Engineer: The target is prefoldin beta-like protein: MADQRAHMQSLTDEYQGLQTELTTLISARQKLESQQQENASVKKEFKDLDDDAKIYKLVGPVLLKQETSEAKSTVEGRLEYIEKEIKRIEESIKGIQEKSEGKKMQIMQLQNQMQPAQP

The starting nanobody, numbered sequentially, is: DVQLVESGGGLVQPGGSLRLSCAASGDGAKFYIMGWYRQAPGKQRELVATITSGGIKNYADSVKGRFTISRDNAKNTVYLQMNSLRPEDTAVYYCNAFAILVRHIFREYWGQGTLVTVSS

In silico complex, binder last:
Amino acid sequence: MADQRAHMQSLTDEYQGLQTELTTLISARQKLESQQQENASVKKEFKDLDDDAKIYKLVGPVLLKQETSEAKSTVEGRLEYIEKEIKRIEESIKGIQEKSEGKKMQIMQLQNQMQPAQP
Amino acid sequence: DVQLVESGGGLVQPGGSLRLSCAASGDGAKFYIMGWYRQAPGKQRELVATITSGGIKNYADSVKGRFTISRDNAKNTVYLQMNSLRPEDTAVYYCNAFAILVRHIFREYWGQGTLVTVSS
């Protein structure tokens, strides 16, 4: 009786922890997806940049003119980083969902063991 | 792409007032610095005023106390209120803006200009 209740409490705590972690990861994915959508229009603008484009980089308090090729490389690097981070978070979400399902099944199995037999 | 469109120029008597507007087109564009420059015939383009997205303003000495810059970040619009106009203020006034591409990287845009003539 006491061992089964402690085991059930432990499984429930672990499941709740996984749900909290999942919520955190979903929120982080939503933020990155928002950043990706905003940056998609920037990527389109950089696709069409000509050599006449006047690009500046802020270094401390000073705006310094940038070569277009350097500016393109910087923007593309940031967009690639965001894409990779979204993929990494999606893999983590999948892993947490699988662990949560496993804990849910363990909880259901323990609940069934605790049910009285039918007459 | 961004386009800057100035309006509000015209002919005005000395001591009069005009209000210039510059609207920036482009869905999702955000601007760090917007401002006004002017160029009189045969002279180099000179700074008149700038304003940051946080509201920090800077003015050329020749217009301090007479001109006021303001902006509406929601409309991507910058304004120049010009009071106590003098013949020396006669020029083509150009809108200037720095669009944010990514953190610390900006693209500069210019409008086509609006003529202000201060004459009797």

Analyst: Every structure and every effect on binding here comes from computation, not experiment.

Engineer: What does the binder edit V102A do in the first round?

Analyst: It is predicted to be neutral, so the starting design remains the incumbent. Val102, in the binder's CDR3 loop, rests against target Val75 and Arg78, whereas alanine only grazes target Val42 and Arg78. The valine's packing apparently contributes little.

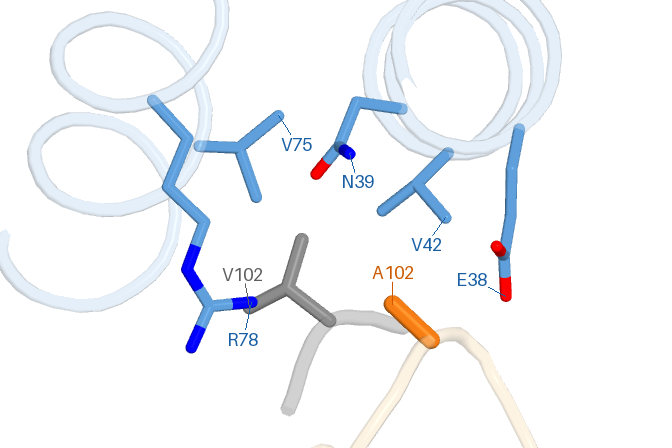
V102A, with the old side chain gray, the new one orange, and target residues including Val42, Val75 and Arg78 blue. Throughout, dashed lines are the polar contacts of just the one model drawn; a bond that most other predictions lack is treated as absent in the text.

Engineer: What about V102L, R107I and E108R?

Analyst: Together they are predicted to be deleterious. In the incumbent, binder Arg107 lies against target Leu49 and Ile55, and binder Glu108 against target Lys54 and Tyr56. Arginine at 108 might repel that lysine, but the variant has no reliable pose to show this.

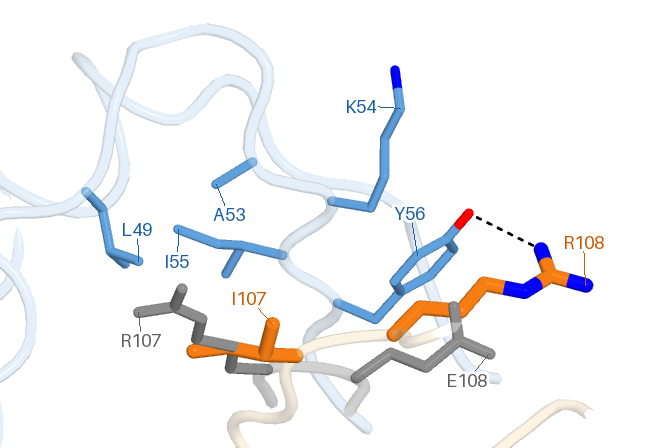
R107I and E108R beside target Leu49, Lys54, Ile55 and Tyr56.

Engineer: And I33V, F98Y and L101Y?

Analyst: This set is also predicted to be deleterious. Binder Ile33, in CDR1, only brushes target Leu63, while binder Phe98 contacts target Tyr56 and Leu63, and binder Leu101 meets target Phe46. The variant's placement is uncertain, and no edit can be singled out.

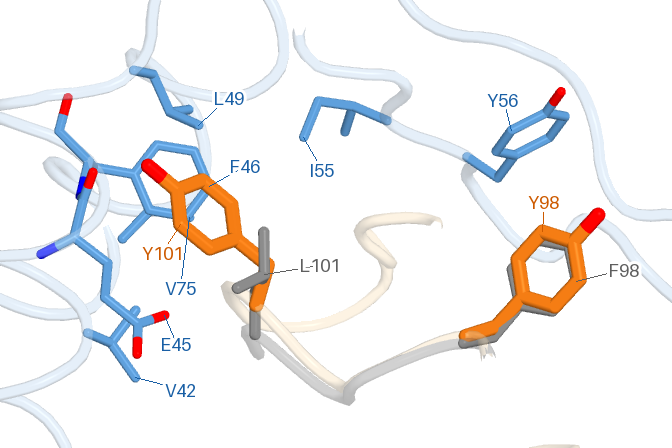
L101Y and F98Y overlaid on the earlier pose, with target Glu45, Phe46 and Tyr56.

Engineer: How does I105T fare?

Analyst: It is predicted to be beneficial and is carried forward. Binder Ile105 leans on target Lys57, whereas the smaller threonine meets Phe46 on a target helix. Binder Leu101 also gains contact with target Leu49, and binder Val102 with target Glu45, suggesting that the loop settles better against this region.

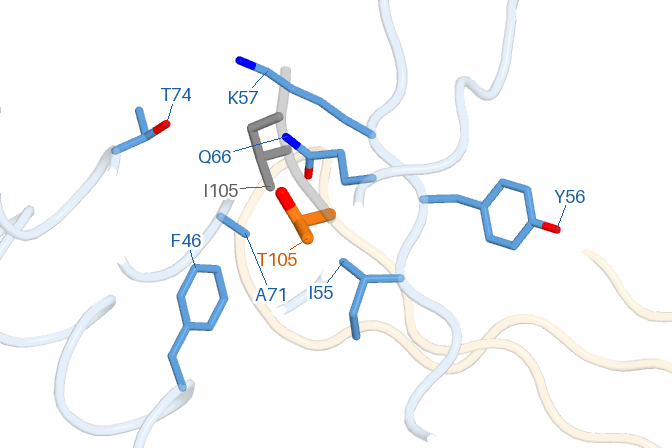
I105T among target Phe46, Ile55 and Lys57.

Engineer: What follows from Y32D, F98V, V102P and F106P?

Analyst: They are predicted to be strongly deleterious, with no dependable pose. The incumbent's Phe106 makes a backbone hydrogen bond to Tyr56 on a target strand, and proline, lacking an amide hydrogen, could disrupt that pairing. The packing of binder Tyr32 against target Leu58 is also at risk.

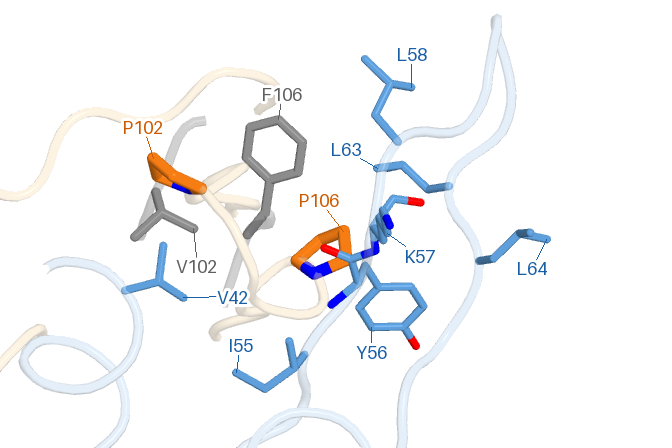
F106P and V102P overlaid on the earlier pose, with target Val42, Tyr56 and Leu63.

Engineer: What about H104Y, T105R, F106M and E108Y?

Analyst: This round is predicted to be strongly deleterious. Binder His104, Phe106 and Glu108 form backbone hydrogen bonds with target Leu58, Tyr56 and Lys54, respectively. The new side chains may fit that strand pairing poorly, though the variant cannot be placed with confidence.

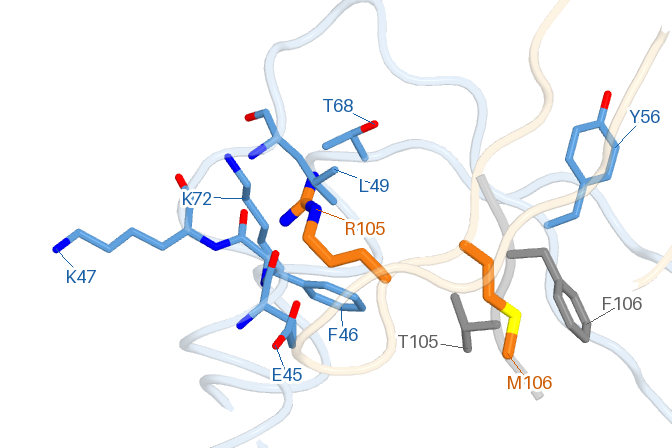
F106M and T105R overlaid on the earlier pose, with target Glu45, Phe46 and Tyr56.

Engineer: And A99R, R103P and F106L?

Analyst: The combination is predicted to be neutral and is not kept. Unlike alanine, binder Arg99 reaches the target, hydrogen bonding to Ser41 and forming a salt bridge with Glu45. Binder Pro103 grazes target Arg78, and binder Leu106 keeps the backbone bond but loses target Leu63. The pose shifts, pairing binder Lys30 with target Glu38 while binder Val102 loses its packing, so gains and losses may cancel.

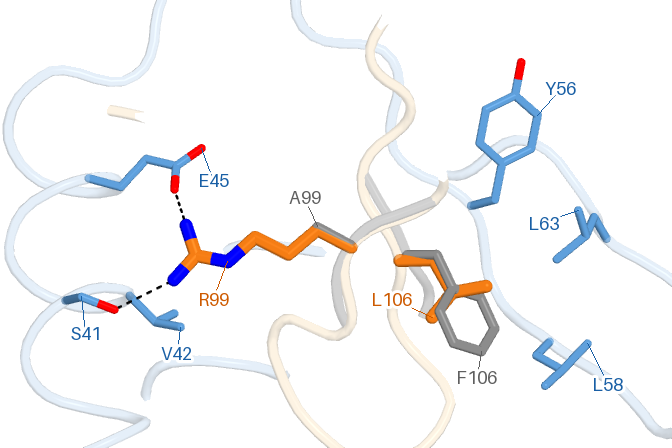
F106L and A99R near target Ser41, Glu45 and Tyr56, with the old binder overlaid on the new pose.

Engineer: How do Y32F, F98Y, V102T and R107V fare?

Analyst: They are predicted to be strongly deleterious. The incumbent's Arg107 stretches across target Leu49, Ala53 and Ile55, which valine may be too short to do, and threonine adds polarity where binder Val102 meets target Val42. Without a trustworthy pose, both explanations are tentative.

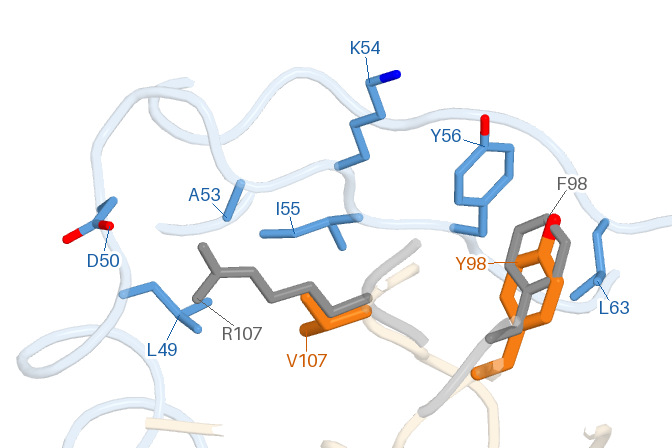
R107V and F98Y with target Leu49, Ile55, Tyr56 and Leu63.

Engineer: What do I33L, L101F, R107W and E108Y do?

Analyst: Their effect is predicted to be strongly deleterious. Aromatic rings replace the binder side chains lying against target Phe46, Leu49 and Ala53 through Tyr56. Crowding is plausible, but no clear pose emerges.

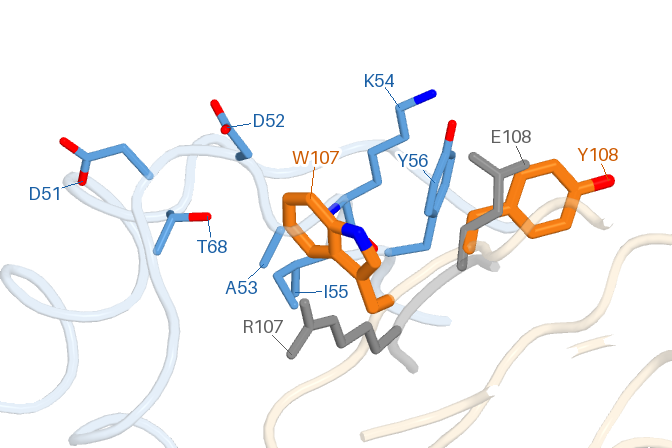
R107W and E108Y overlaid on the earlier pose, with target Ala53, Lys54, Ile55 and Tyr56.

Engineer: What about A99R, V102L and T105M?

Analyst: These are predicted to be strongly beneficial, and all enter the incumbent. Binder Arg99 forms a salt bridge with target Glu45, where alanine has no steady contact, and binder Arg107 now pairs with that glutamate too. Leucine at 102 covers target Glu38, Asn39 and Val42, compared with valine's Val42 and Glu45. Binder Met105 retains target Phe46 and adds Ile55, Ala71 and Val75, so its flexible, nonpolar chain seems to fill a pocket between helices and strand. The edits' separate shares are unknown.

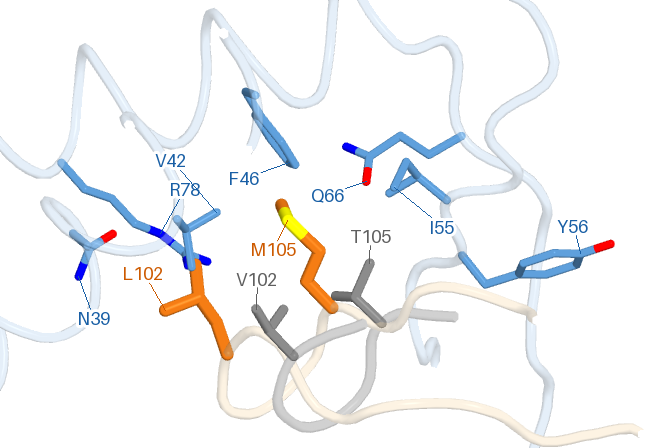
T105M and V102L among target Asn39, Val42, Phe46 and Ile55.

Engineer: And L102Y, F106W and R107W?

Analyst: The trio is predicted to be strongly deleterious, leaving the pose unresolved. Tryptophan cannot replace binder Arg107's salt bridge to target Glu45. Larger rings may also crowd the target helix beside binder Leu102, or target Leu58 and Leu63 beside binder Phe106.

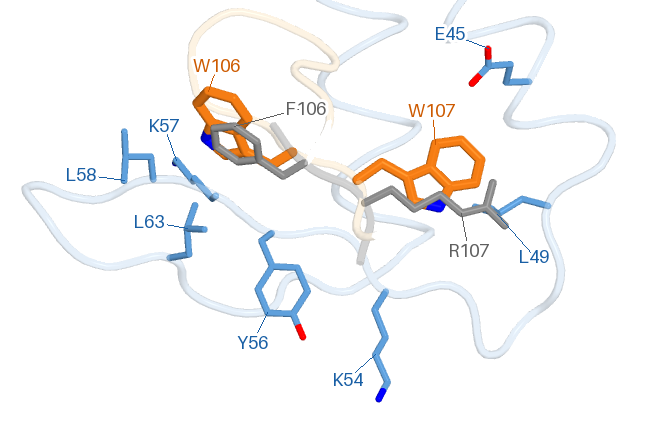
F106W and R107W with target Glu45, Tyr56, Leu58 and Leu63.

Engineer: What happens with F98H, R99W, L102I and E108V?

Analyst: They too are predicted to be strongly deleterious. The binder gives up the Arg99 charge that pairs with target Glu45 and the Glu108 side chain that hydrogen bonds to target Tyr56. Either loss could matter, but the new contacts cannot be reliably modelled.

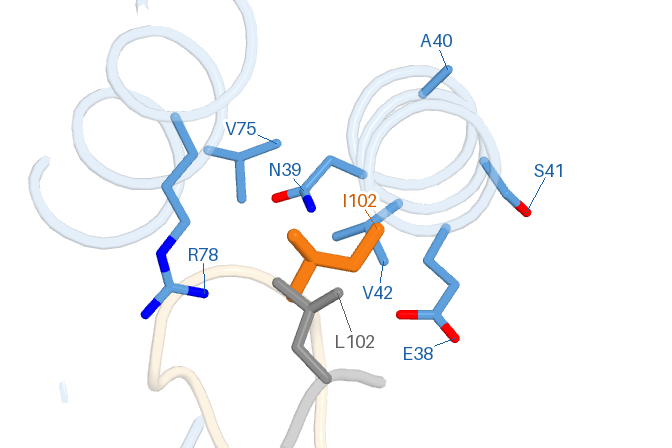
L102I overlaid on the earlier pose, with target Glu38, Asn39 and Val42.

Engineer: How about L101P, L102S and R107Y?

Analyst: This variant is predicted to be strongly deleterious and has no convincing pose. It removes the binder leucines covering target Phe46 and Val42, along with an arginine paired with target Glu45, which probably costs both nonpolar packing and charge attraction along that helix.

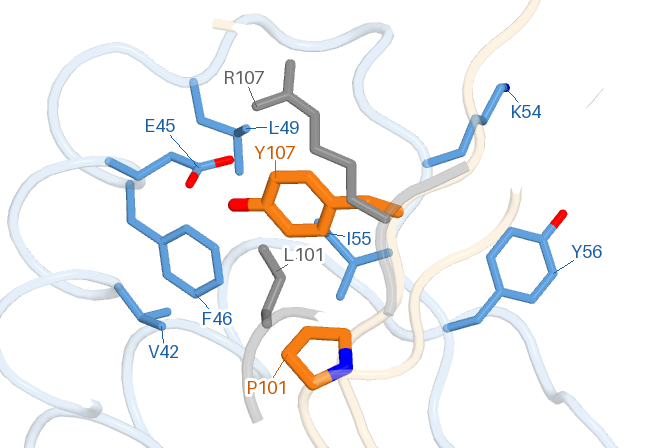
R107Y and L101P overlaid on the earlier pose, with target Glu45, Phe46 and Ile55.

Engineer: What do F98L, L101Y, F106Q and Y109F give?

Analyst: The result is predicted to be strongly deleterious. Binder Tyr101 gains a hydrogen bond to target Glu45, binder Gln106 keeps its backbone bond, and position 109 stays peripheral. However, binder Leu98 loses target Tyr56 and Leu63, binder Met105 loses target Ile55 and Val75, and binder Glu108 loses its backbone bond. Those losses appear to outweigh the gain.

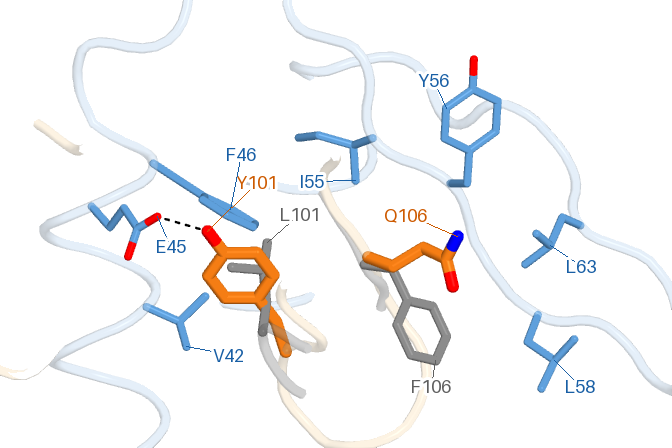
F106Q and L101Y with target Glu45, Phe46, Tyr56 and Leu63.

Engineer: And F98Y, I100T, R103P and H104D?

Analyst: They are predicted to be beneficial and are all carried forward. Binder Asp104 keeps histidine's backbone bond to target Leu58 and adds a salt bridge to target Arg78. Binder Tyr98 preserves phenylalanine's contacts, while position 100 still has no steady partner. Binder Pro103 only skims target Glu38 and Leu58 but may stiffen the loop. The new charge pair is a plausible contributor, although no variant isolates it.

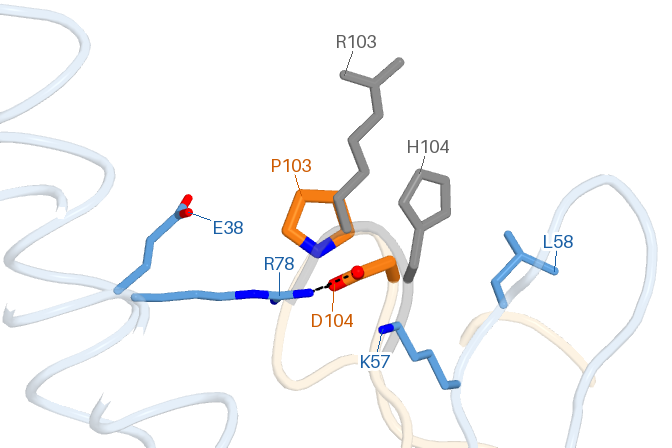
H104D and R103P with target Glu38, Lys57, Leu58 and Arg78.

Engineer: How do L101I, F106Y and E108I fare?

Analyst: As a group they are predicted to be strongly deleterious. The edited positions keep most contacts, with binder Ile101 adding target Val42 and binder Ile108 no longer packing against target Lys54. Elsewhere, binder Tyr98 loses target Tyr56, and binder Met105 loses target Phe46 and Ala71, so the cost may lie in disturbed neighbours.

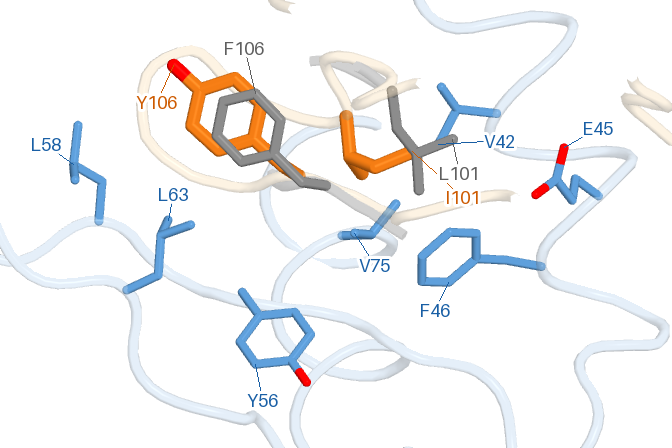
F106Y and L101I with target Val42, Phe46, Tyr56 and Leu63.

Engineer: What about L101I, L102P, D104N and R107D?

Analyst: This round is predicted to be strongly deleterious. Asparagine removes the charge facing target Arg78, and aspartate at 107 could repel target Glu45. That is an inference from the incumbent's contacts, since the variant's position is uncertain.

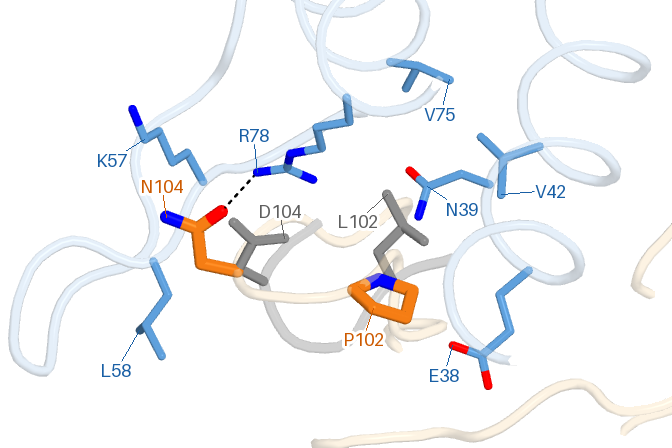
L102P and D104N with target Glu38, Val42, Leu58 and Arg78.

Engineer: And F106L alone?

Analyst: It is predicted to be neutral, so phenylalanine stays. Leucine keeps the backbone bond to target Tyr56 and the contact with target Leu63. It loses target Leu58, which binder Tyr32 picks up, perhaps in compensation.

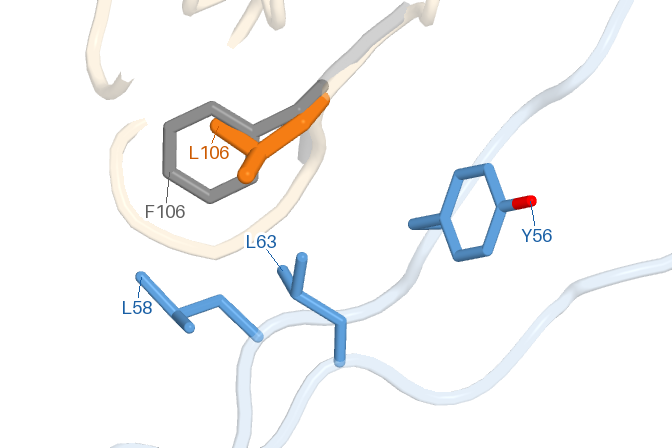
F106L beside target Tyr56, Leu58 and Leu63.

Engineer: Which design is best overall?

Analyst: The one carrying F98Y, A99R, I100T, V102L, R103P, H104D and I105M is predicted to be far better than the start, with moderate confidence in its modelled interface. Its sequence is: DVQLVESGGGLVQPGGSLRLSCAASGDGAKFYIMGWYRQAPGKQRELVATITSGGIKNYADSVKGRFTISRDNAKNTVYLQMNSLRPEDTAVYYCNAYRTLLPDMFREYWGQGTLVTVSS

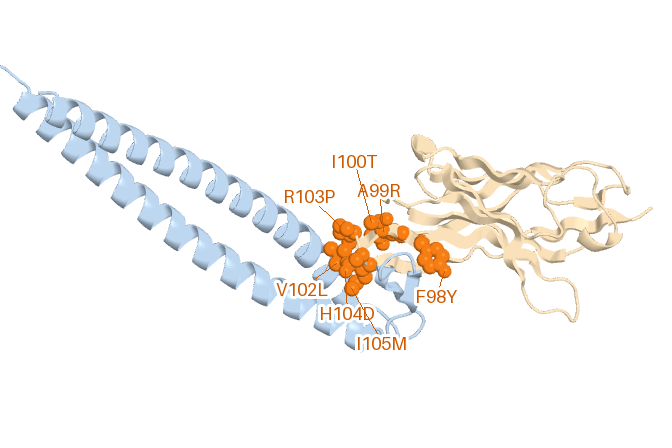
The whole final complex, with the target pale blue, the binder pale orange, and side chains that differ from the start as orange spheres.

Engineer: What does this target want from a binder?

Analyst: The predictions favor a CDR3 whose backbone at 104, 106 and 108 pairs with target Leu58, Tyr56 and Lys54. Along that strand, they favor an aromatic ring at binder position 98, phenylalanine or leucine at 106, and glutamate at 108. Against the helices, they favor leucines at binder positions 101 and 102, with methionine at 105 reaching among target Phe46, Ile55, Ala71, Thr74 and Val75. Complementary charges complete the fit: binder Arg99 and Arg107 for target Glu45, and binder Asp104 for target Arg78.

They disfavor sets of edits that replace binder Leu101, Arg107 or Glu108, or that put proline at 102 or 106. Those edits always appear alongside others, so the warning is firmer for the combinations than for any single residue.